# Mutating a minibinder against a PilZ domain

The target is a PilZ domain-containing protein from Qipengyuania.

Target sequence: MTLQQRTFDRAASNLVIDCIVLRRRERAILCDISASGCRMELFDGFVQLGSTIIFELDERLAFAGEVVWTRGGEAGVQFTKPLPASIMTALEM

Starting binder: SDFEFDYMLSNFQAFAAEADDSEDGDEAIAYFAYFLYRFAGSKNRDKIEKVIESRDSEDLKEFFRELLQ

A model of the two together, with the target as the first chain:
Amino acid sequence: MTLQQRTFDRAASNLVIDCIVLRRRERAILCDISASGCRMELFDGFVQLGSTIIFELDERLAFAGEVVWTRGGEAGVQFTKPLPASIMTALEM
Amino acid sequence: SDFEFDYMLSNFQAFAAEADDSEDGDEAIAYFAYFLYRFAGSKNRDKIEKVIESRDSEDLKEFFRELLQ
């Protein structure tokens, strides 16, 4: 699999979401969301390469990922398991 | 839905298997376990507990217990 395949499924919307990073609840913006991953920025602070993150939507949906690259204030996240279509739909609300 | 819960459970199982052996990893596992536990029936609660026990970490057990209080 290449980076081009990650961009294959991307959604065209930004999503504000809560996440747990380093024992703290933070707010983030997710961009270019695909089944396999996304780009993200924290509202306040930054994440480190290799960090694990739990994303939480509406206190009813949670999923995990890992930071696989960083660039300035942005980070690339690979989800621990690909998101199914029903969850992708829920994220695009 | 049962499908979304099954996805989240499998995500948790994979996350716990991949998490490093650290206090931060244990706290993340405990949080994710607690998140699922609130929606789980008894059989799925057993599965969550087995993941916690399999790591053999007193810190993890304590973090999870604290969240349940």

All structures and binding effects here come from computation, not experiment.

## The helices facing the target's strands

Q: How does the starting binder respond to M8Y + D24Y?

A: With a large predicted loss. In helix 1, binder Met8 rests on target Leu61 and Ala62, while helix 2's Asp24 only grazes the target. The mutant has no reliable pose. Tyrosine may be too bulky at position 8, but neither mutation is isolated.

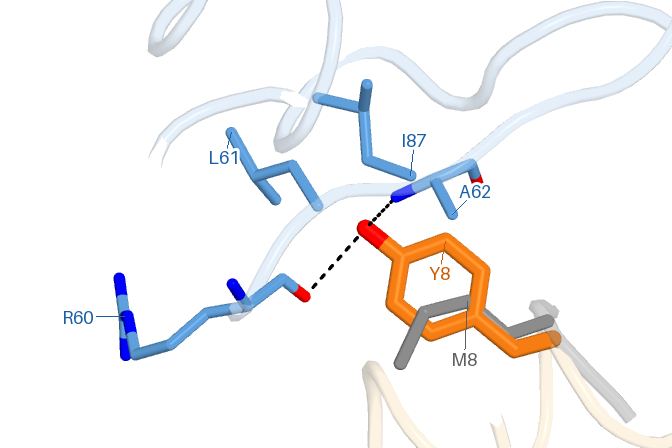
M8Y near target Leu61 and Ala62, with the old side chain gray, the new one orange and target residues blue. In every panel, a dashed line is a polar contact in that particular model; the text counts only contacts that most of the models share.

Q: What follows from E4R + M8E + F32R?

A: A large predicted loss, with no dependable pose. Binder Met8 and Phe32 cover nonpolar surface, the latter on target Ile54, Ala62 and Ala64. Burying charges there is probably costly. Binder Glu4 hardly reaches the target.

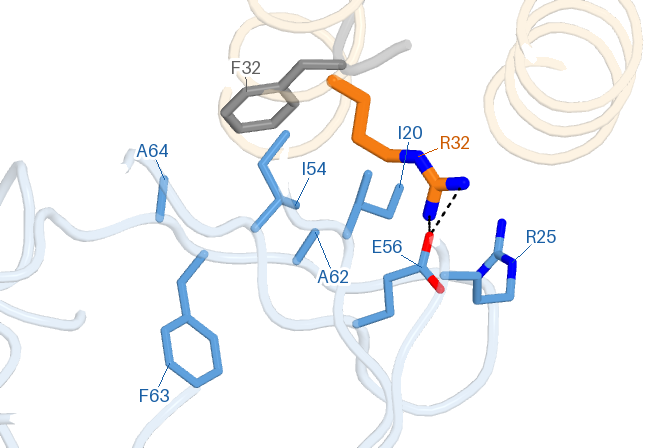
F32R near target Ile54, Ala62 and Ala64.

Q: How does D24E + F39W fare?

A: The predicted loss is large, and the starting design remains the incumbent. Binder Phe39 lies against target Arg60, and Asp24 is peripheral. Those contacts do not explain why the mutant lacks a credible pose.

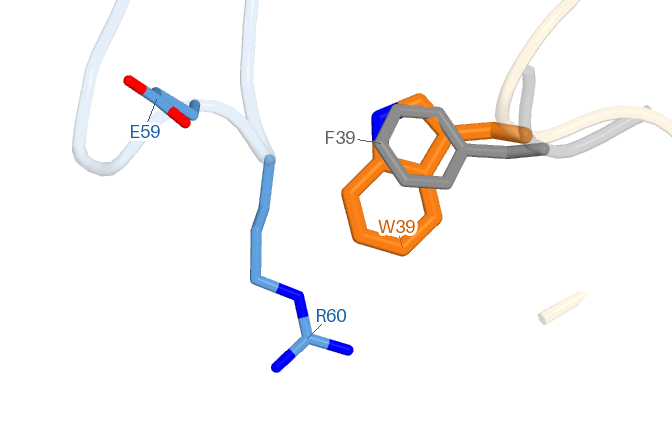
F39W, overlaid on the earlier pose, near target Glu59 and Arg60.

## The edges of the interface

Q: What does S10D + F39M do?

A: It brings a predicted gain and becomes the incumbent. Binder Asp10 keeps serine's packing on target Lys81 and adds a salt bridge, while Met39 retains the contact with target Arg60. The new charge pair is a plausible cause, though the mutations are not separated.

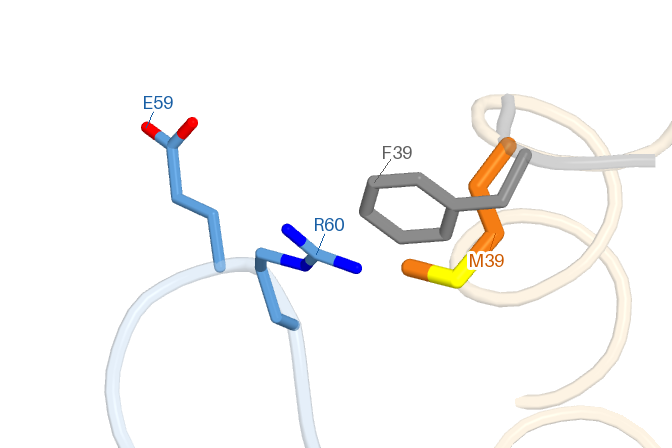
F39M near target Glu59 and Arg60.

Q: What comes of adding E4Y + E18K + Y34E?

A: A predicted gain, and all three carry forward. Binder Tyr4 touches target Ile87, as glutamate did, but a ring may suit that nonpolar neighbor better. Binder Lys18 and Glu34 make little or no contact, and Tyr31 loses its hydrogen bonds to target Arg25 and Glu56. The contacts offer no clear explanation.

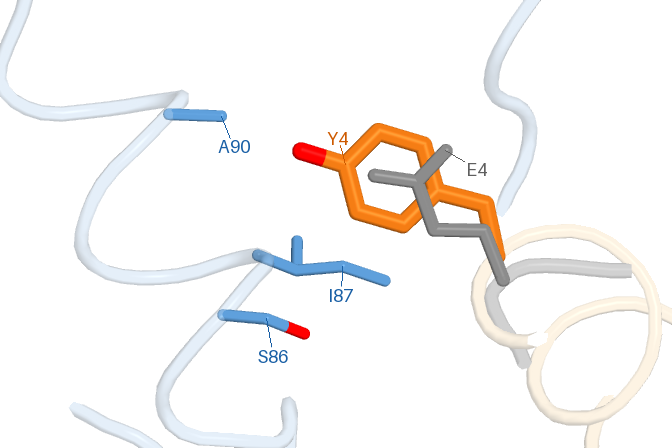
E4Y near target Ser86, Ile87 and Ala90.

## The middle of the binding face

Q: How does M8Y + Y31F compare with the incumbent?

A: It suffers a large predicted loss, and its placement is uncertain. Binder Tyr31 now packs only on target Ile20, which phenylalanine should manage too. Suspicion falls on replacing binder Met8, which lies along target Arg60, Leu61 and Ala62.

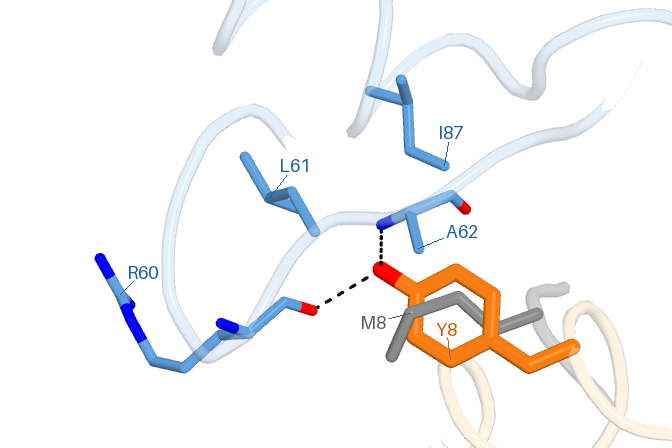
M8Y near target Arg60, Leu61 and Ala62.

Q: What about M8A alone?

A: A large predicted loss results. Binder Ala8 barely reaches target Ala62 and abandons Arg60 and Leu61. New contacts from binder Phe3 and Tyr4 do not compensate. Methionine probably fills a space that alanine leaves empty and tyrosine overfills.

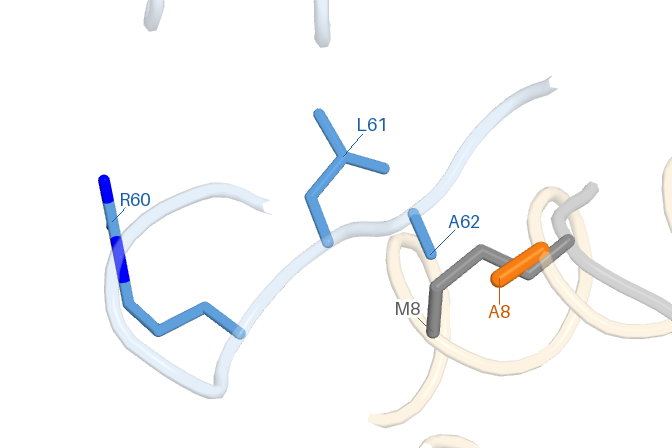
M8A near target Arg60, Leu61 and Ala62.

Q: What is the effect of M39L?

A: Predicted binding is essentially unchanged, so Met39 stays. Binder Leu39 leans on target Arg60 just as methionine does, suggesting that either nonpolar chain can cover the arginine's stem.

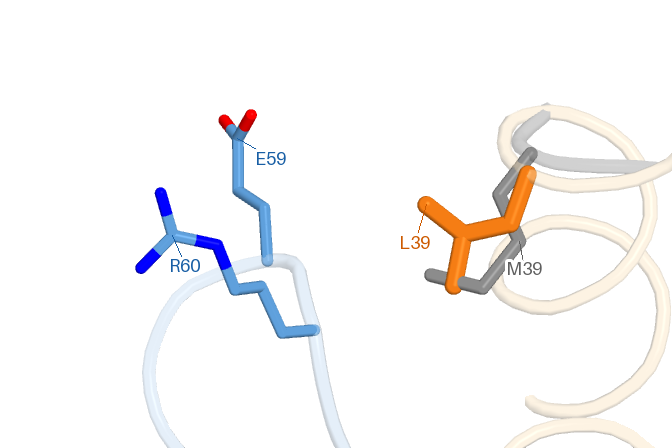
M39L near target Glu59 and Arg60.

Q: Where does E27D + F32Y + F35P lead?

A: To a large predicted loss, without a trustworthy pose. In the incumbent, binder Glu27 pairs with target Arg23, Phe32 covers the patch around target Ile54, and Phe35 spans target Glu56 and Glu59 through Ala62. A shortened acid, a buried hydroxyl or a proline within the helix could each contribute.

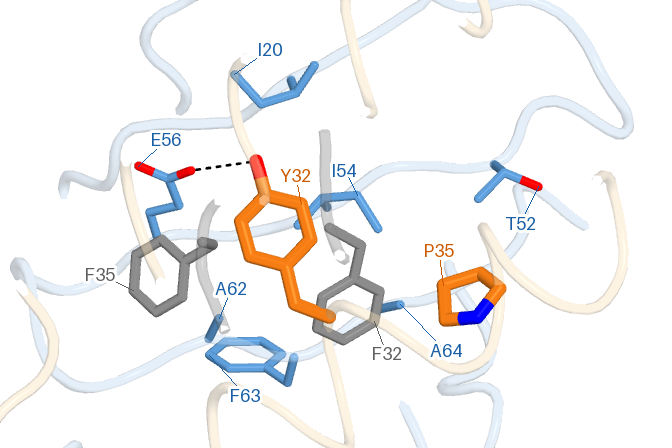
F32Y + F35P near target Ile54, Glu56 and Ala62.

## Helix 1 and the target's Lys81 loop

Q: What happens with A14Y?

A: The design takes a large predicted loss. Binder Tyr14 keeps alanine's contact with target Lys81 and adds Thr80. However, binder Asn11 loses its hydrogen bond to the target's Ala64 backbone, and both Asn11 and Phe32 leave target Phe63. The bigger side chain seems to lever the binder out of position.

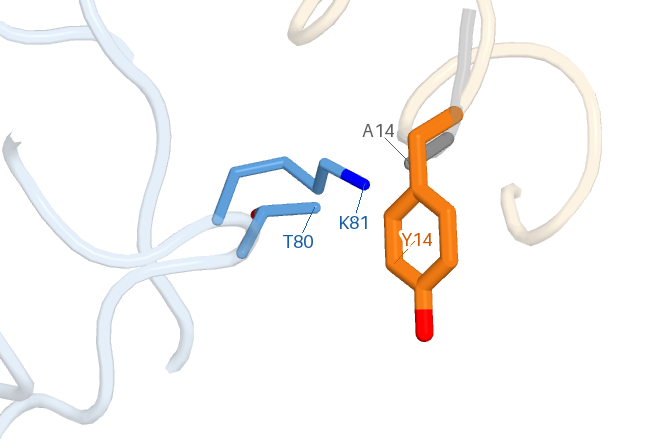
A14Y near target Thr80 and Lys81.

Q: How does Y7L + D10S turn out?

A: As a large predicted loss, with no settled pose. Binder Tyr7 lies across target Phe63, Lys81 through Pro84, and Ile87, and hydrogen-bonds to the Lys81 backbone. Leucine cannot make that side-chain bond, and reverting binder Asp10 removes its salt bridge. Ser10 was compatible with the starting pose, so Y7L is the likelier cause.

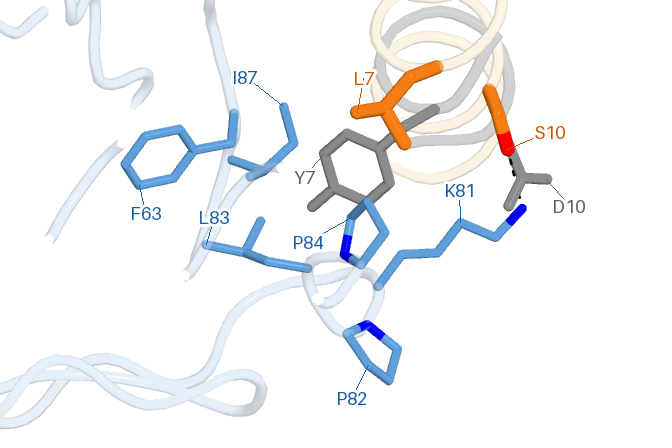
Y7L + D10S near target Phe63, Lys81 and Pro84.

Q: What does M8Y + N11Y yield?

A: A large predicted loss, and no convincing placement. Binder Asn11 fits between target Phe63 and Lys81 while bonding to the Ala64 backbone. Rings at both 8 and 11 probably crowd this close approach.

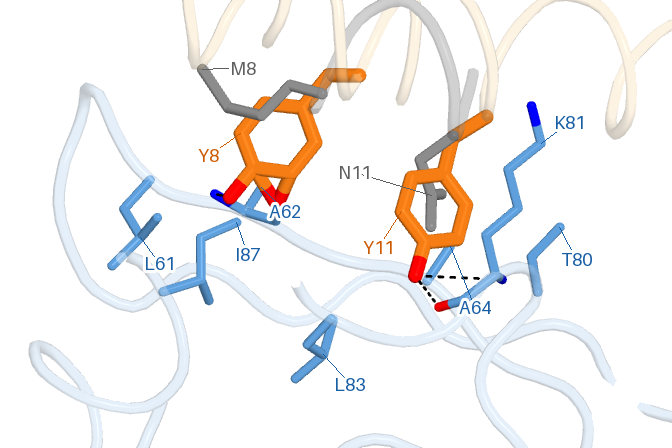
M8Y + N11Y near target Ala62, Ala64 and Lys81.

## Helix 2 and the target's Arg23 loop

Q: How does the incumbent respond to D24E + Y31D + F35P?

A: With a predicted gain, making this the new incumbent. Binder Asp31 keeps contact with target Ile20 and adds packing and a backbone hydrogen bond at Arg23, although binder positions 23 and 24 lose their salt bridges to that arginine. Binder Pro35 touches only target Glu56 and Ala62, while Met39 extends onto target Glu59 and Leu61, which Phe35 had covered. Smaller side chains may let helix 2 resettle. D24E and F35P both appeared in earlier losses, so a combination's result need not apply to each member.

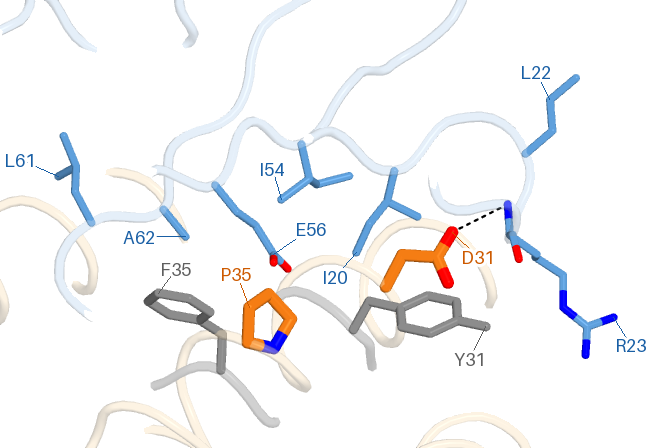
Y31D + F35P near target Ile20, Arg23 and Glu56.

Q: What does E27L change?

A: It gives a predicted gain and is kept. Binder Leu27 gives up glutamate's salt bridge to target Arg23, but still packs there and also reaches Leu22. Nonpolar cover appears more valuable here than an exposed charge pair. Binder Arg38 also gains a salt bridge to target Glu59.

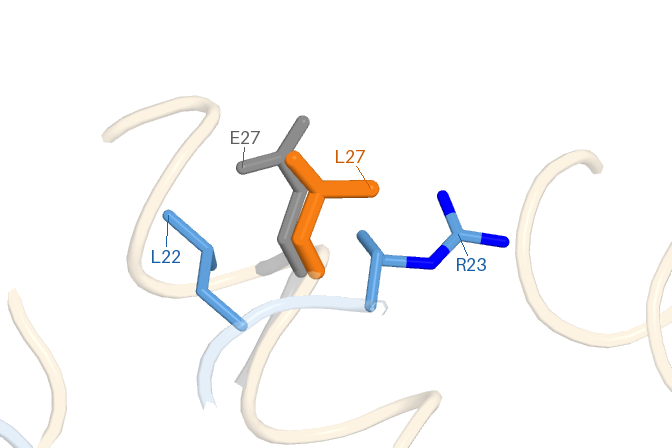
E27L near target Leu22 and Arg23.

## The aromatic contacts and their neighbors

Q: What is the outcome of Y7I + E24M + M39W?

A: A predicted loss. Binder Ile7 retains only target Pro84 and Ile87, forfeiting tyrosine's broader packing and backbone bond, and Asn11 loses its backbone bond too. Binder Trp39 adds target Glu56, while Met24 stays marginal. The reduced contact at position 7 is the likeliest explanation.

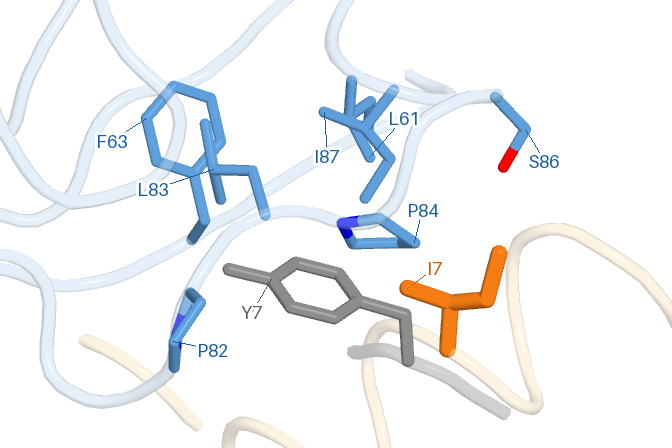
Y7I near target Phe63, Pro84 and Ile87.

Q: How does F3Y + M8Y + N11F perform?

A: The predicted loss is large, with no reliable pose. Binder Phe3 sits on target Pro84 and Ser86, where an added hydroxyl seems a modest change. Rings replacing Met8 and Asn11 are more suspect, and phenylalanine cannot supply asparagine's hydrogen bond.

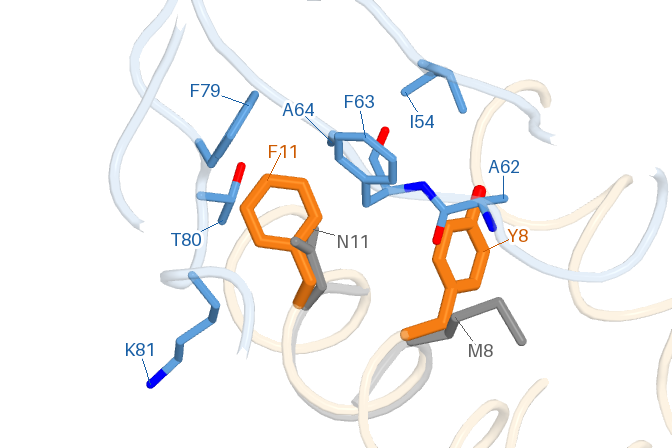
M8Y + N11F, overlaid on the earlier pose, near target Ala62, Phe63 and Ala64.

Q: What does F32M do by itself?

A: It causes a predicted loss. Binder Met32 still touches target Ile54, Phe63 and Ala64 but not Ala62, which binder Leu36 picks up. Binder Phe15 and Leu27 also slip off target Ile54 and Leu22, respectively. A rigid ring probably braces this patch better than a flexible chain.

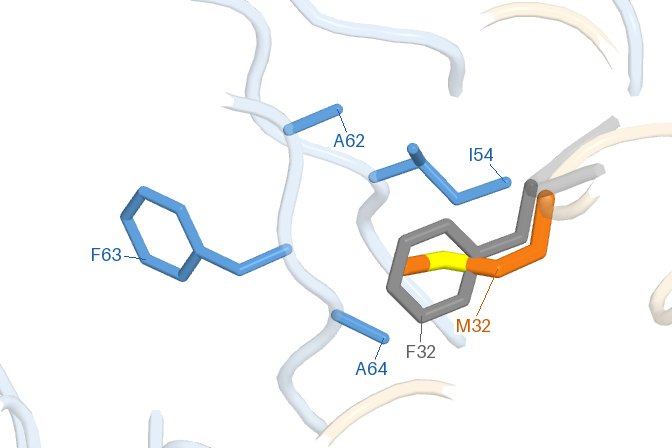
F32M near target Ile54, Ala62 and Ala64.

Q: What results from F3H + Y4N + N11K?

A: A large predicted loss, and the pose becomes uncertain. Binder Phe3 and Tyr4, which cover target Pro84 and Ile87, give way to smaller, more polar residues. Binder Lys11 would also bring a positive charge beside target Lys81. Their separate effects are unknown.

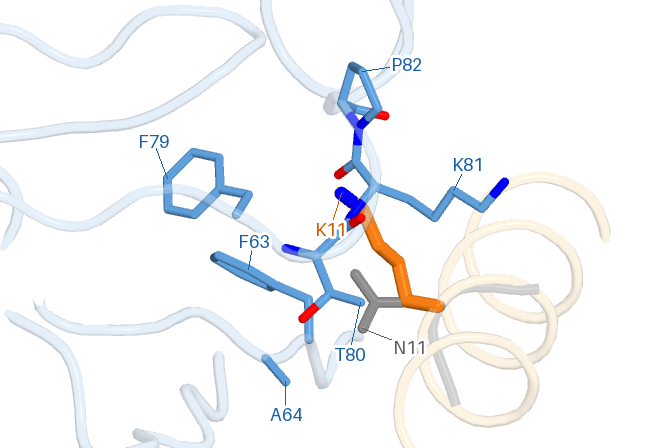
N11K, overlaid on the earlier pose, near target Phe63, Ala64 and Lys81.

## What the target wants

The best design carries E4Y + S10D + E18K + D24E + E27L + Y31D + Y34E + F35P + F39M. It has a confidently modelled interface and a large predicted gain over the start.

Final binder: SDFYFDYMLDNFQAFAAKADDSEEGDLAIADFAEPLYRMAGSKNRDKIEKVIESRDSEDLKEFFRELLQ

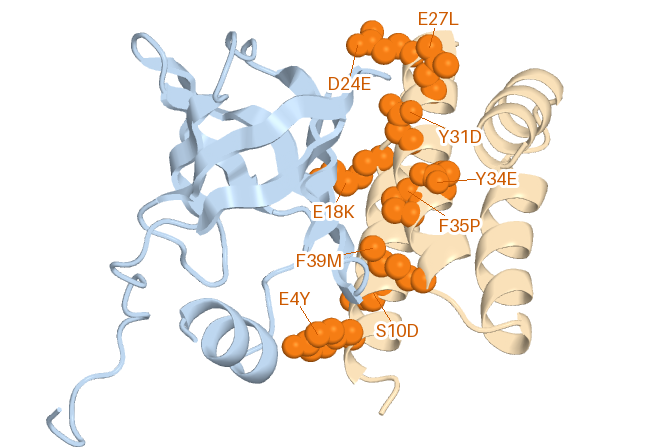
The final complex, with the target pale blue, the binder pale orange and mutated side chains as orange spheres.

The predictions favor a closely fitted nonpolar center. The binder's Met8 provides a long, flexible chain along target Arg60 to Ala62, and its Phe32 provides a ring over target Ile54 and Ala62 to Ala64. Binder Tyr7 and Asn11 add hydrogen bonds to the target backbone at Lys81 and Ala64, though neither is mutated alone. Binder position 14 appears to need a small side chain.

Around that center, the predictions favor leucine at binder position 27, against target Leu22 and Arg23, and accept methionine or leucine at 39. Binder Asp10 and Asp31 complement target Lys81 and Arg23, and Tyr4 covers target Ile87. These three, like Pro35, are supported only in combination.

The changes to avoid, on these predictions, are shrinking binder Met8, enlarging Ala14 to tyrosine and swapping Phe32 for methionine. Combinations that replace Tyr7 or Asn11, put a ring at position 8, or place charge at 8 and 32 also bring predicted losses.